The starting design is a 69-residue minibinder that lays its first helix and the following loop against a BrnT family toxin from Gammaproteobacteria, while its later loops and helices reach around the toxin's C-terminal helix. All structures and binding effects described here are computed, and none has been measured experimentally.

Target sequence: MPISYDENKRLANIEKHGIDFIGSQVIFDNPMITQVDGRVYYGEERLQSYGILGNRVVFMVWTDREKPHIISIRPTDKQETAKFIKAIYG

Starting binder sequence: QPRNISKEEYLRRSRDFFRELGGEEDPDVRFYPRAFPALLSQSIPETFSGLTPEELEEFQRKYPALRRQ

This is the structural model for those sequences.
Amino acid sequence: MPISYDENKRLANIEKHGIDFIGSQVIFDNPMITQVDGRVYYGEERLQSYGILGNRVVFMVWTDREKPHIISIRPTDKQETAKFIKAIYG
Amino acid sequence: QPRNISKEEYLRRSRDFFRELGGEEDPDVRFYPRAFPALLSQSIPETFSGLTPEELEEFQRKYPALRRQ
């Protein structure tokens, strides 16, 4: 599954969170929970998803363009992780 | 045996998740699971960041769907 991203944001995300957007397309092949961000960016909705990347639960901000356009990915804290697992597997 | 969760149940769980986590009263949840069937049958990785091994083992016991690949 192809994804898109801004290269500068990819590099910043690696620096800030240790997570590369390259390879993150597998998040869409695993359980995920999504809401629309309440803040609108000139007619483009941003989506907030909790999902699975490798051995970690992550929080991803993205937009649903022709390809999923990845904006940021960070690991979840313990509370977020536990609640995600309960919601998906509970 | 994979758990059978309807789309409606999935969306309900999603709304509850965001209410509990972020305090959002009426979250605008969306259905984007390319892996929706996999949601019903996926096991979690043996190690998850943010959980102790004991917590992960407890979830696996409580939710048998987590024990299958």

In the binder's first helix, Phe17, Phe18 and Leu21 cover a patch around target Ile33 and Tyr50, and Arg13 hydrogen-bonds to the backbone near the target's C-terminus. Binder Asp28 and Arg30 pair backbone to backbone with target Val36 and Thr34, while binder Phe48 and Phe59 rest on target Ile85. Each variant is ranked against the template, the best design so far, beginning with this one.

Predicted effect on affinity of Thr47Lys: essentially none. Threonine and lysine alike only graze target Asn55 from this loop position, so the added charge finds no partner. The template is unchanged.

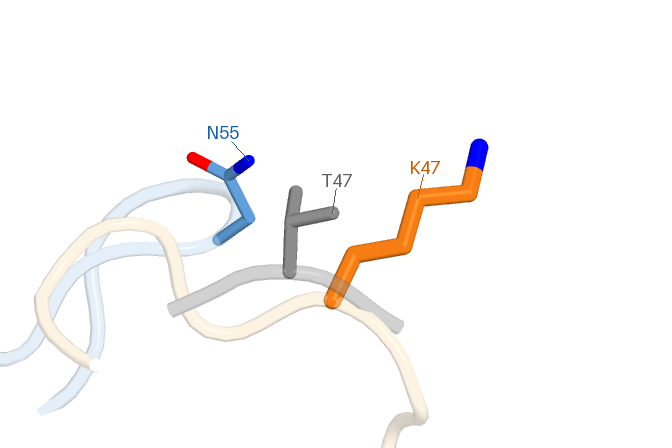
Thr47Lys, with the old side chain in gray, the new one in orange and target Asn55 in blue. Only one of the repeated predictions is pictured each time, with dashes for its possible hydrogen bonds; the description keeps to bonds found in a majority of the models.

With Tyr32Leu applied, binding is predicted to be maintained. The tyrosine lies against target Thr34, Leu47, Trp62 and Asp64 and hydrogen-bonds to the last. Leucine keeps Thr34 and Trp62 and adds Met32, suggesting that nonpolar packing can make up for the hydrogen bond. The template retains tyrosine.

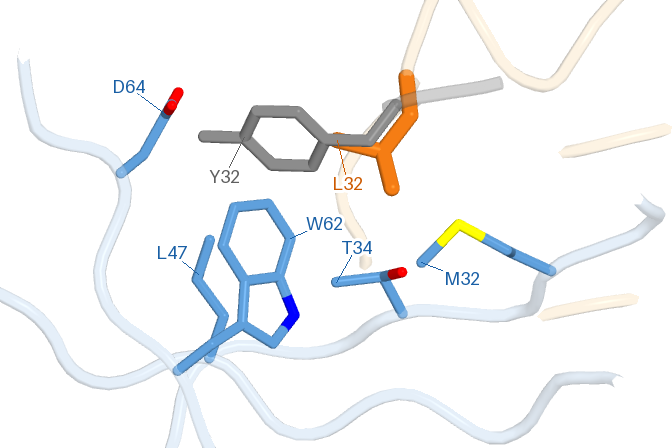
Tyr32Leu among target Met32, Thr34, Leu47, Trp62 and Asp64.

Following Leu39Ala, modeled binding is about the same. Alanine still reaches target Pro31 from the second helix, so leucine's extra bulk seems to add little here. The mutation is not carried forward.

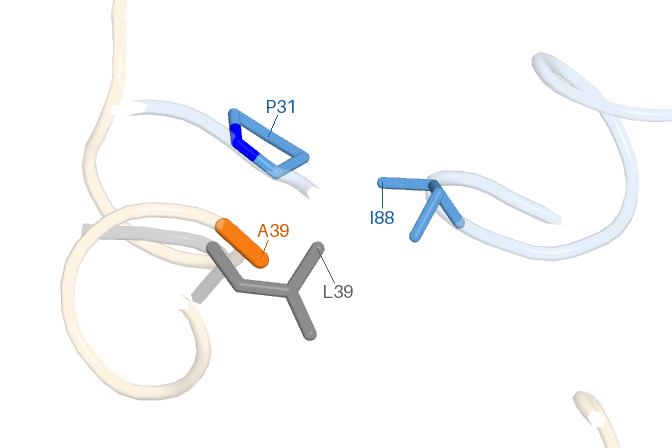
Leu39Ala with target Pro31 and Ile88.

Applied to this binder, Ser14Leu is predicted to be highly detrimental and is rejected. The serine, in the first helix, just brushes target Ile33. The variant cannot be placed reliably on the target, so its contacts are unknown, but leucine may be too large for the space beneath the helix.

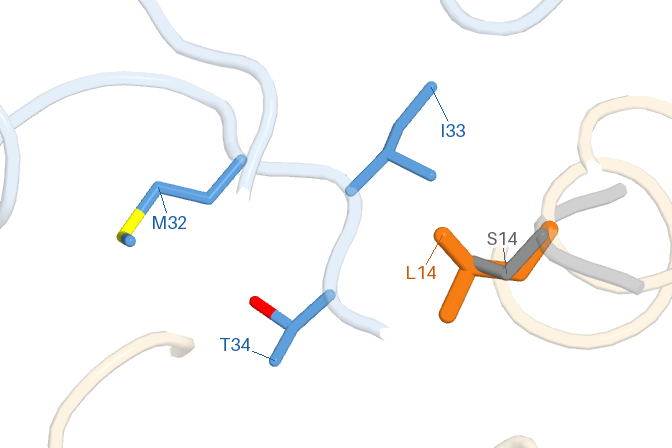
Ser14Leu beside target Met32, Ile33 and Thr34.

Tyr10Leu/Phe17Asn leaves a far weaker predicted binder and is also rejected. In the template's first helix, Tyr10 hydrogen-bonds to the backbone of target Met32, and Phe17 nestles among target Ile33, Tyr50, Lys83, Phe84 and Ala87. No dependable bound arrangement emerges for the variant. A small polar amide would suit that largely nonpolar pocket poorly, although the two mutations are not separated here.

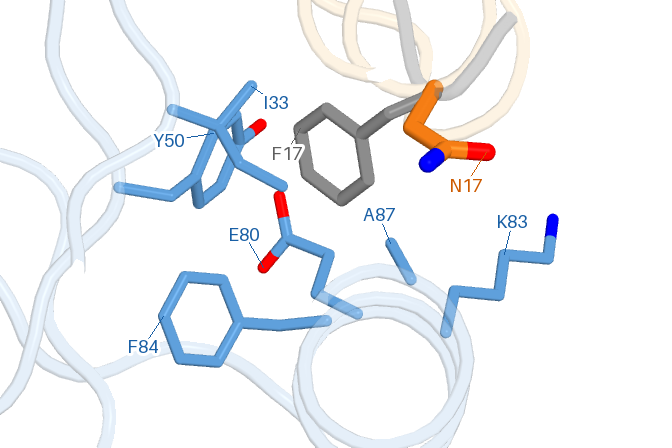
Phe17Asn among target Ile33, Tyr50, Glu80, Lys83, Phe84 and Ala87.

The expected effect of Ser49Glu on affinity is beneficial. Glutamate preserves this loop residue's backbone hydrogen bond to target Asn55 and its packing against Arg56, and adds a salt bridge to that arginine, the likely source of the gain. Binder Tyr63 and Ala65 also pick up target Ile85 and Tyr89, respectively. This variant becomes the template.

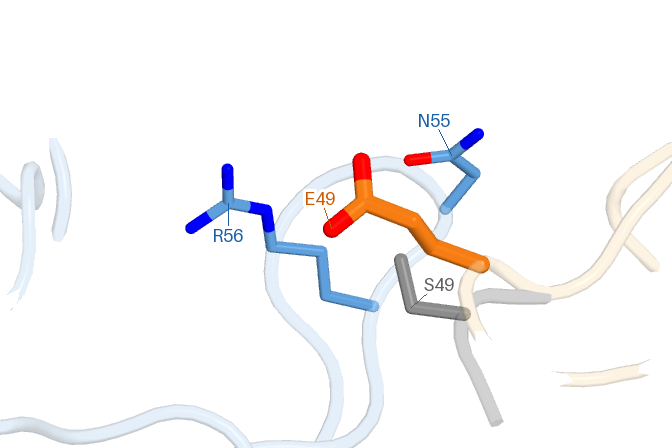
Ser49Glu beside target Asn55 and Arg56.

With Tyr32Val/Leu39Ala applied, computed binding is reduced, and the template stands. Binder Tyr32, which now lies against target Phe28, Met32 and Trp62, gives way to a valine touching Thr34 and Trp62. Binder Leu39 meets target Asp29, whereas alanine holds no lasting contact. Leu39Ala alone is neutral in the earlier template, which hints at the short, branched valine, but trimming both side chains may matter.

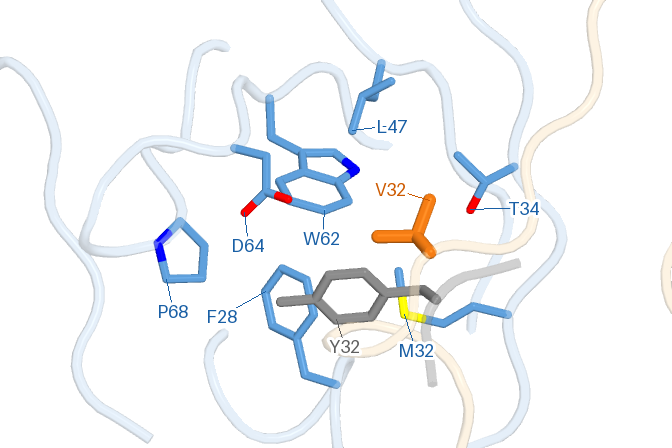
Tyr32Val with target residues including Phe28, Met32, Thr34 and Trp62.

Following Arg13Ala, predicted binding falls sharply, so arginine stays. Its side chain hydrogen-bonds to the backbone of target Ala87, Ile88 and Gly90, while alanine scarcely reaches Ala87. The end of a helix exposes carbonyl oxygens that suit a positively charged donor, and losing this cap probably explains the drop.

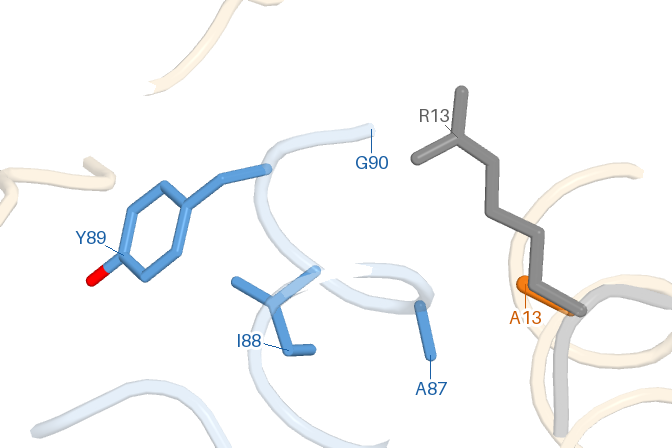
Arg13Ala beside target Ala87, Ile88, Tyr89 and Gly90.

In this template, Asp28Ile is predicted to be neutral and is not adopted. Both residues pack against target Val36 and share a backbone hydrogen bond with it. Removing the negative charge near target Glu45 brings no evident benefit, so the backbone pairing may matter more than the side chain.

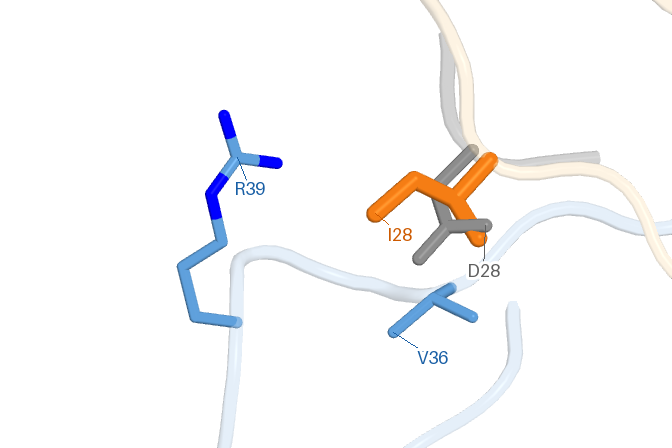
Asp28Ile with target Val36 and Arg39.

Tyr32Phe/Leu66Ile yields a weaker binder in the model and is set aside. Lacking the hydroxyl, the ring at position 32 trades target Phe28, Met32 and Trp62 for Leu47. In the binder's last loop, both position 66 and neighboring Ala65 lose their hold on target Tyr89. Either mutation could be responsible, and a new salt bridge from binder Arg34 to target Asp64 evidently does not compensate.

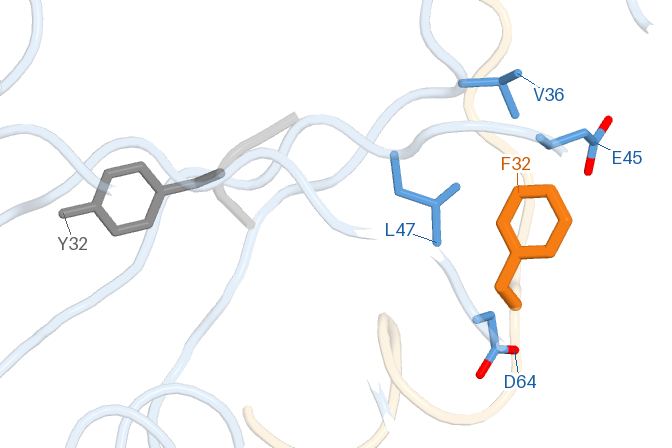
Tyr32Phe, with the old binder laid onto the new pose, near target Val36, Glu45, Leu47 and Asp64.

Predicted effect on affinity of Tyr10Phe/Tyr32Glu: detrimental. Phe10 touches target Ile88 but cannot make tyrosine's hydrogen bond to Met32, and Glu32 exchanges target Phe28, Met32 and Trp62 for Thr34 alone. A carboxylate plausibly fits badly on a nonpolar patch next to target Asp64, though its share of the loss is uncertain. Neither mutation is kept.

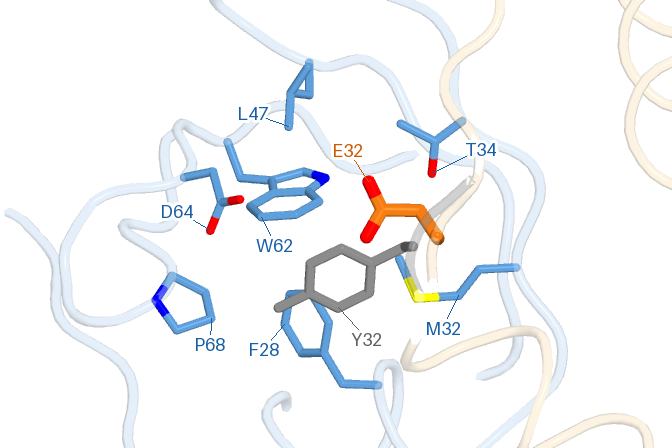
Tyr32Glu with target residues including Phe28, Met32, Thr34, Trp62 and Asp64.

With Ile44Pro applied, binding is expected to be enhanced. Proline rests on target Tyr89 as isoleucine does, and the adjacent binder Pro45 now meets target Ile52. Consecutive prolines restrict the backbone and may hold this loop in a shape that fits the target. The mutation joins Ser49Glu in the template.

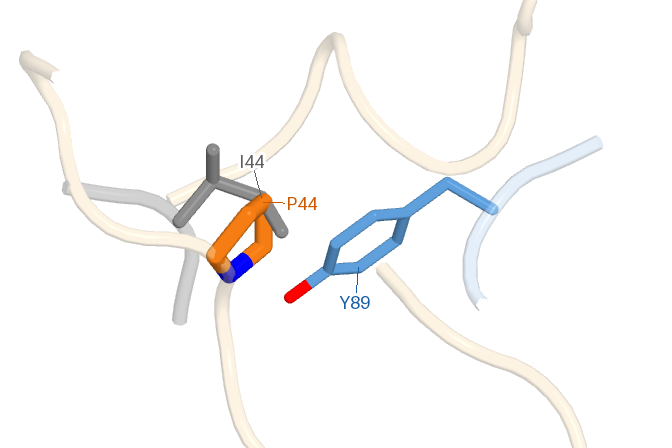
Ile44Pro beside target Tyr89.

Following Phe59Leu, computed binding is essentially unaltered, and the template keeps phenylalanine. From the third helix, leucine loses target Ala82 but still covers Ile85, which binder Leu66 now also touches. A smaller hydrophobic side chain appears sufficient.

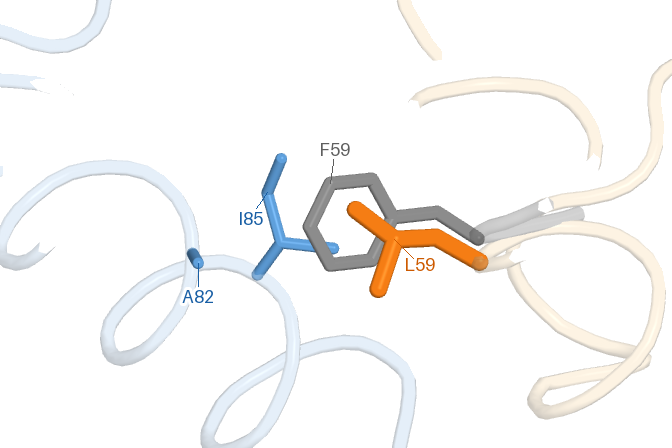
Phe59Leu beside target Ala82 and Ile85.

Applied together, Pro37Glu/Ser43Pro are predicted to be highly beneficial, and both enter the template. Neither position touches the target consistently before or after, so the contacts do not explain the gain. Removing a proline from the second helix and adding one to the following loop might favor the bound conformation, but neither mutation is tested alone.

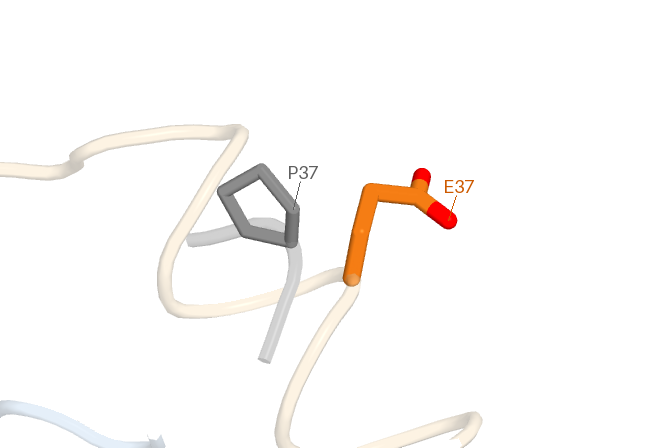
Pro37Glu, with no target residue close enough to be drawn.

Ala35Ser/Phe48Tyr leaves the design a weaker predicted binder and is discarded. In the second helix, serine keeps alanine's contact with target Met32, adds Pro31 and hydrogen-bonds to the backbone of Phe28 and Asn30. At loop position 48, either ring lies on target Val57 and Ile85. The contacts offer no clear cause, though burying either new hydroxyl may cost more in lost hydration than it returns.

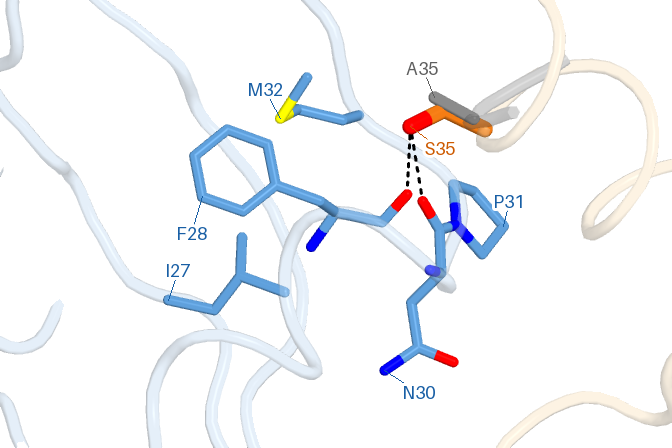
Ala35Ser among target Ile27, Phe28, Asn30, Pro31 and Met32.

For Tyr10Ile, no appreciable effect on affinity is expected, and tyrosine remains. Isoleucine gives up the hydrogen bond to target Met32 and only skims Ala87 and Ile88. That bond thus seems dispensable, which points tentatively to Phe17Asn and Tyr32Glu as the costlier members of the earlier pairs involving position 10.

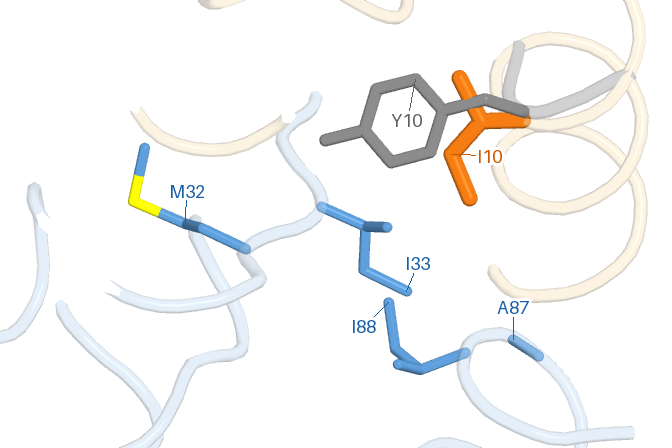
Tyr10Ile with target Met32, Ile33, Ala87 and Ile88.

With Ala65Phe applied, modeled binding is greatly reduced, and the mutation is rejected. Alanine sits against target Tyr89, whereas phenylalanine finds no stable contact. Binder Leu39 and Phe48 now touch Tyr89, and binder Tyr63 loses target Ile85, suggesting that the ring does not fit and forces a rearrangement.

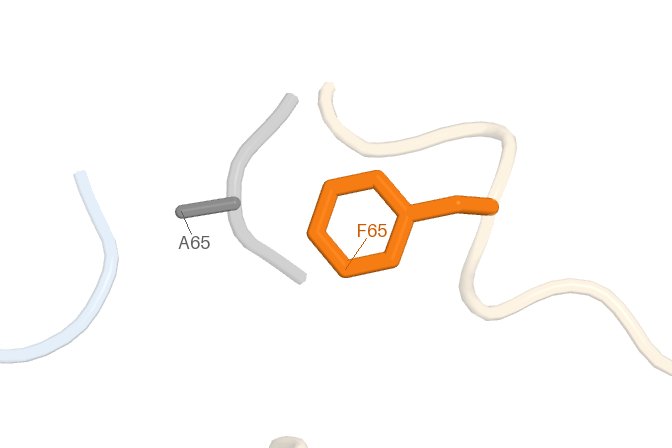
Ala65Phe, with the old binder laid onto the new pose and no target residue near enough to be drawn.

The best design of the series carries Pro37Glu/Ser43Pro/Ile44Pro/Ser49Glu. It ranks far above the start in predicted binding, and its interface is modeled with confidence.

Final binder sequence: QPRNISKEEYLRRSRDFFRELGGEEDPDVRFYPRAFEALLSQPPPETFEGLTPEELEEFQRKYPALRRQ

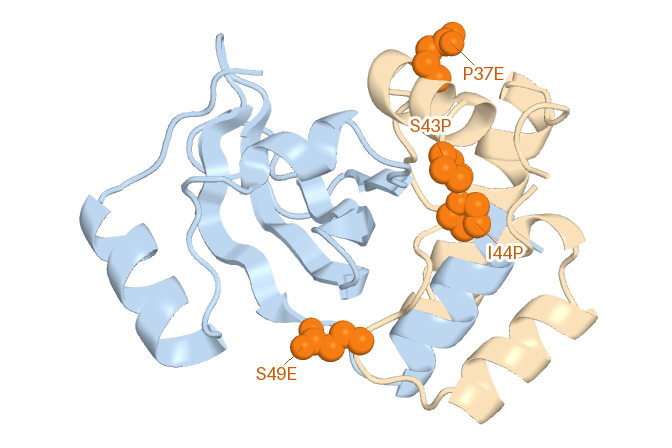
The final complex, with the target in pale blue, the binder in pale orange and the side chains that differ from the start as orange spheres.

Against this target, the predictions favor a first helix with large hydrophobic residues at 17, 18 and 21 over the patch around target Ile33 and Tyr50, and arginine at 13 to cap the target's last helix. Binder positions 28 and 30 supply backbone pairing, and position 32 accepts tyrosine or leucine near target Trp62. Binder Phe48, phenylalanine or leucine at 59, Tyr63, Ala65 and Leu66 cover the surface around target Ile85 and Tyr89. Glutamate is favored at 49, opposite target Arg56, as are proline at 44 and the combination of Glu37 with Pro43, perhaps for their influence on the binder's shape.

Positions 10, 28, 39 and 47 each tolerate the single mutation tried. The predictions argue most strongly against bulk at 14 or 65, removal of Arg13 and the pair that puts asparagine at 17. They also disfavor adding hydroxyls at 35 and 48 together and, on the evidence of paired mutations only, valine, phenylalanine or glutamate at 32.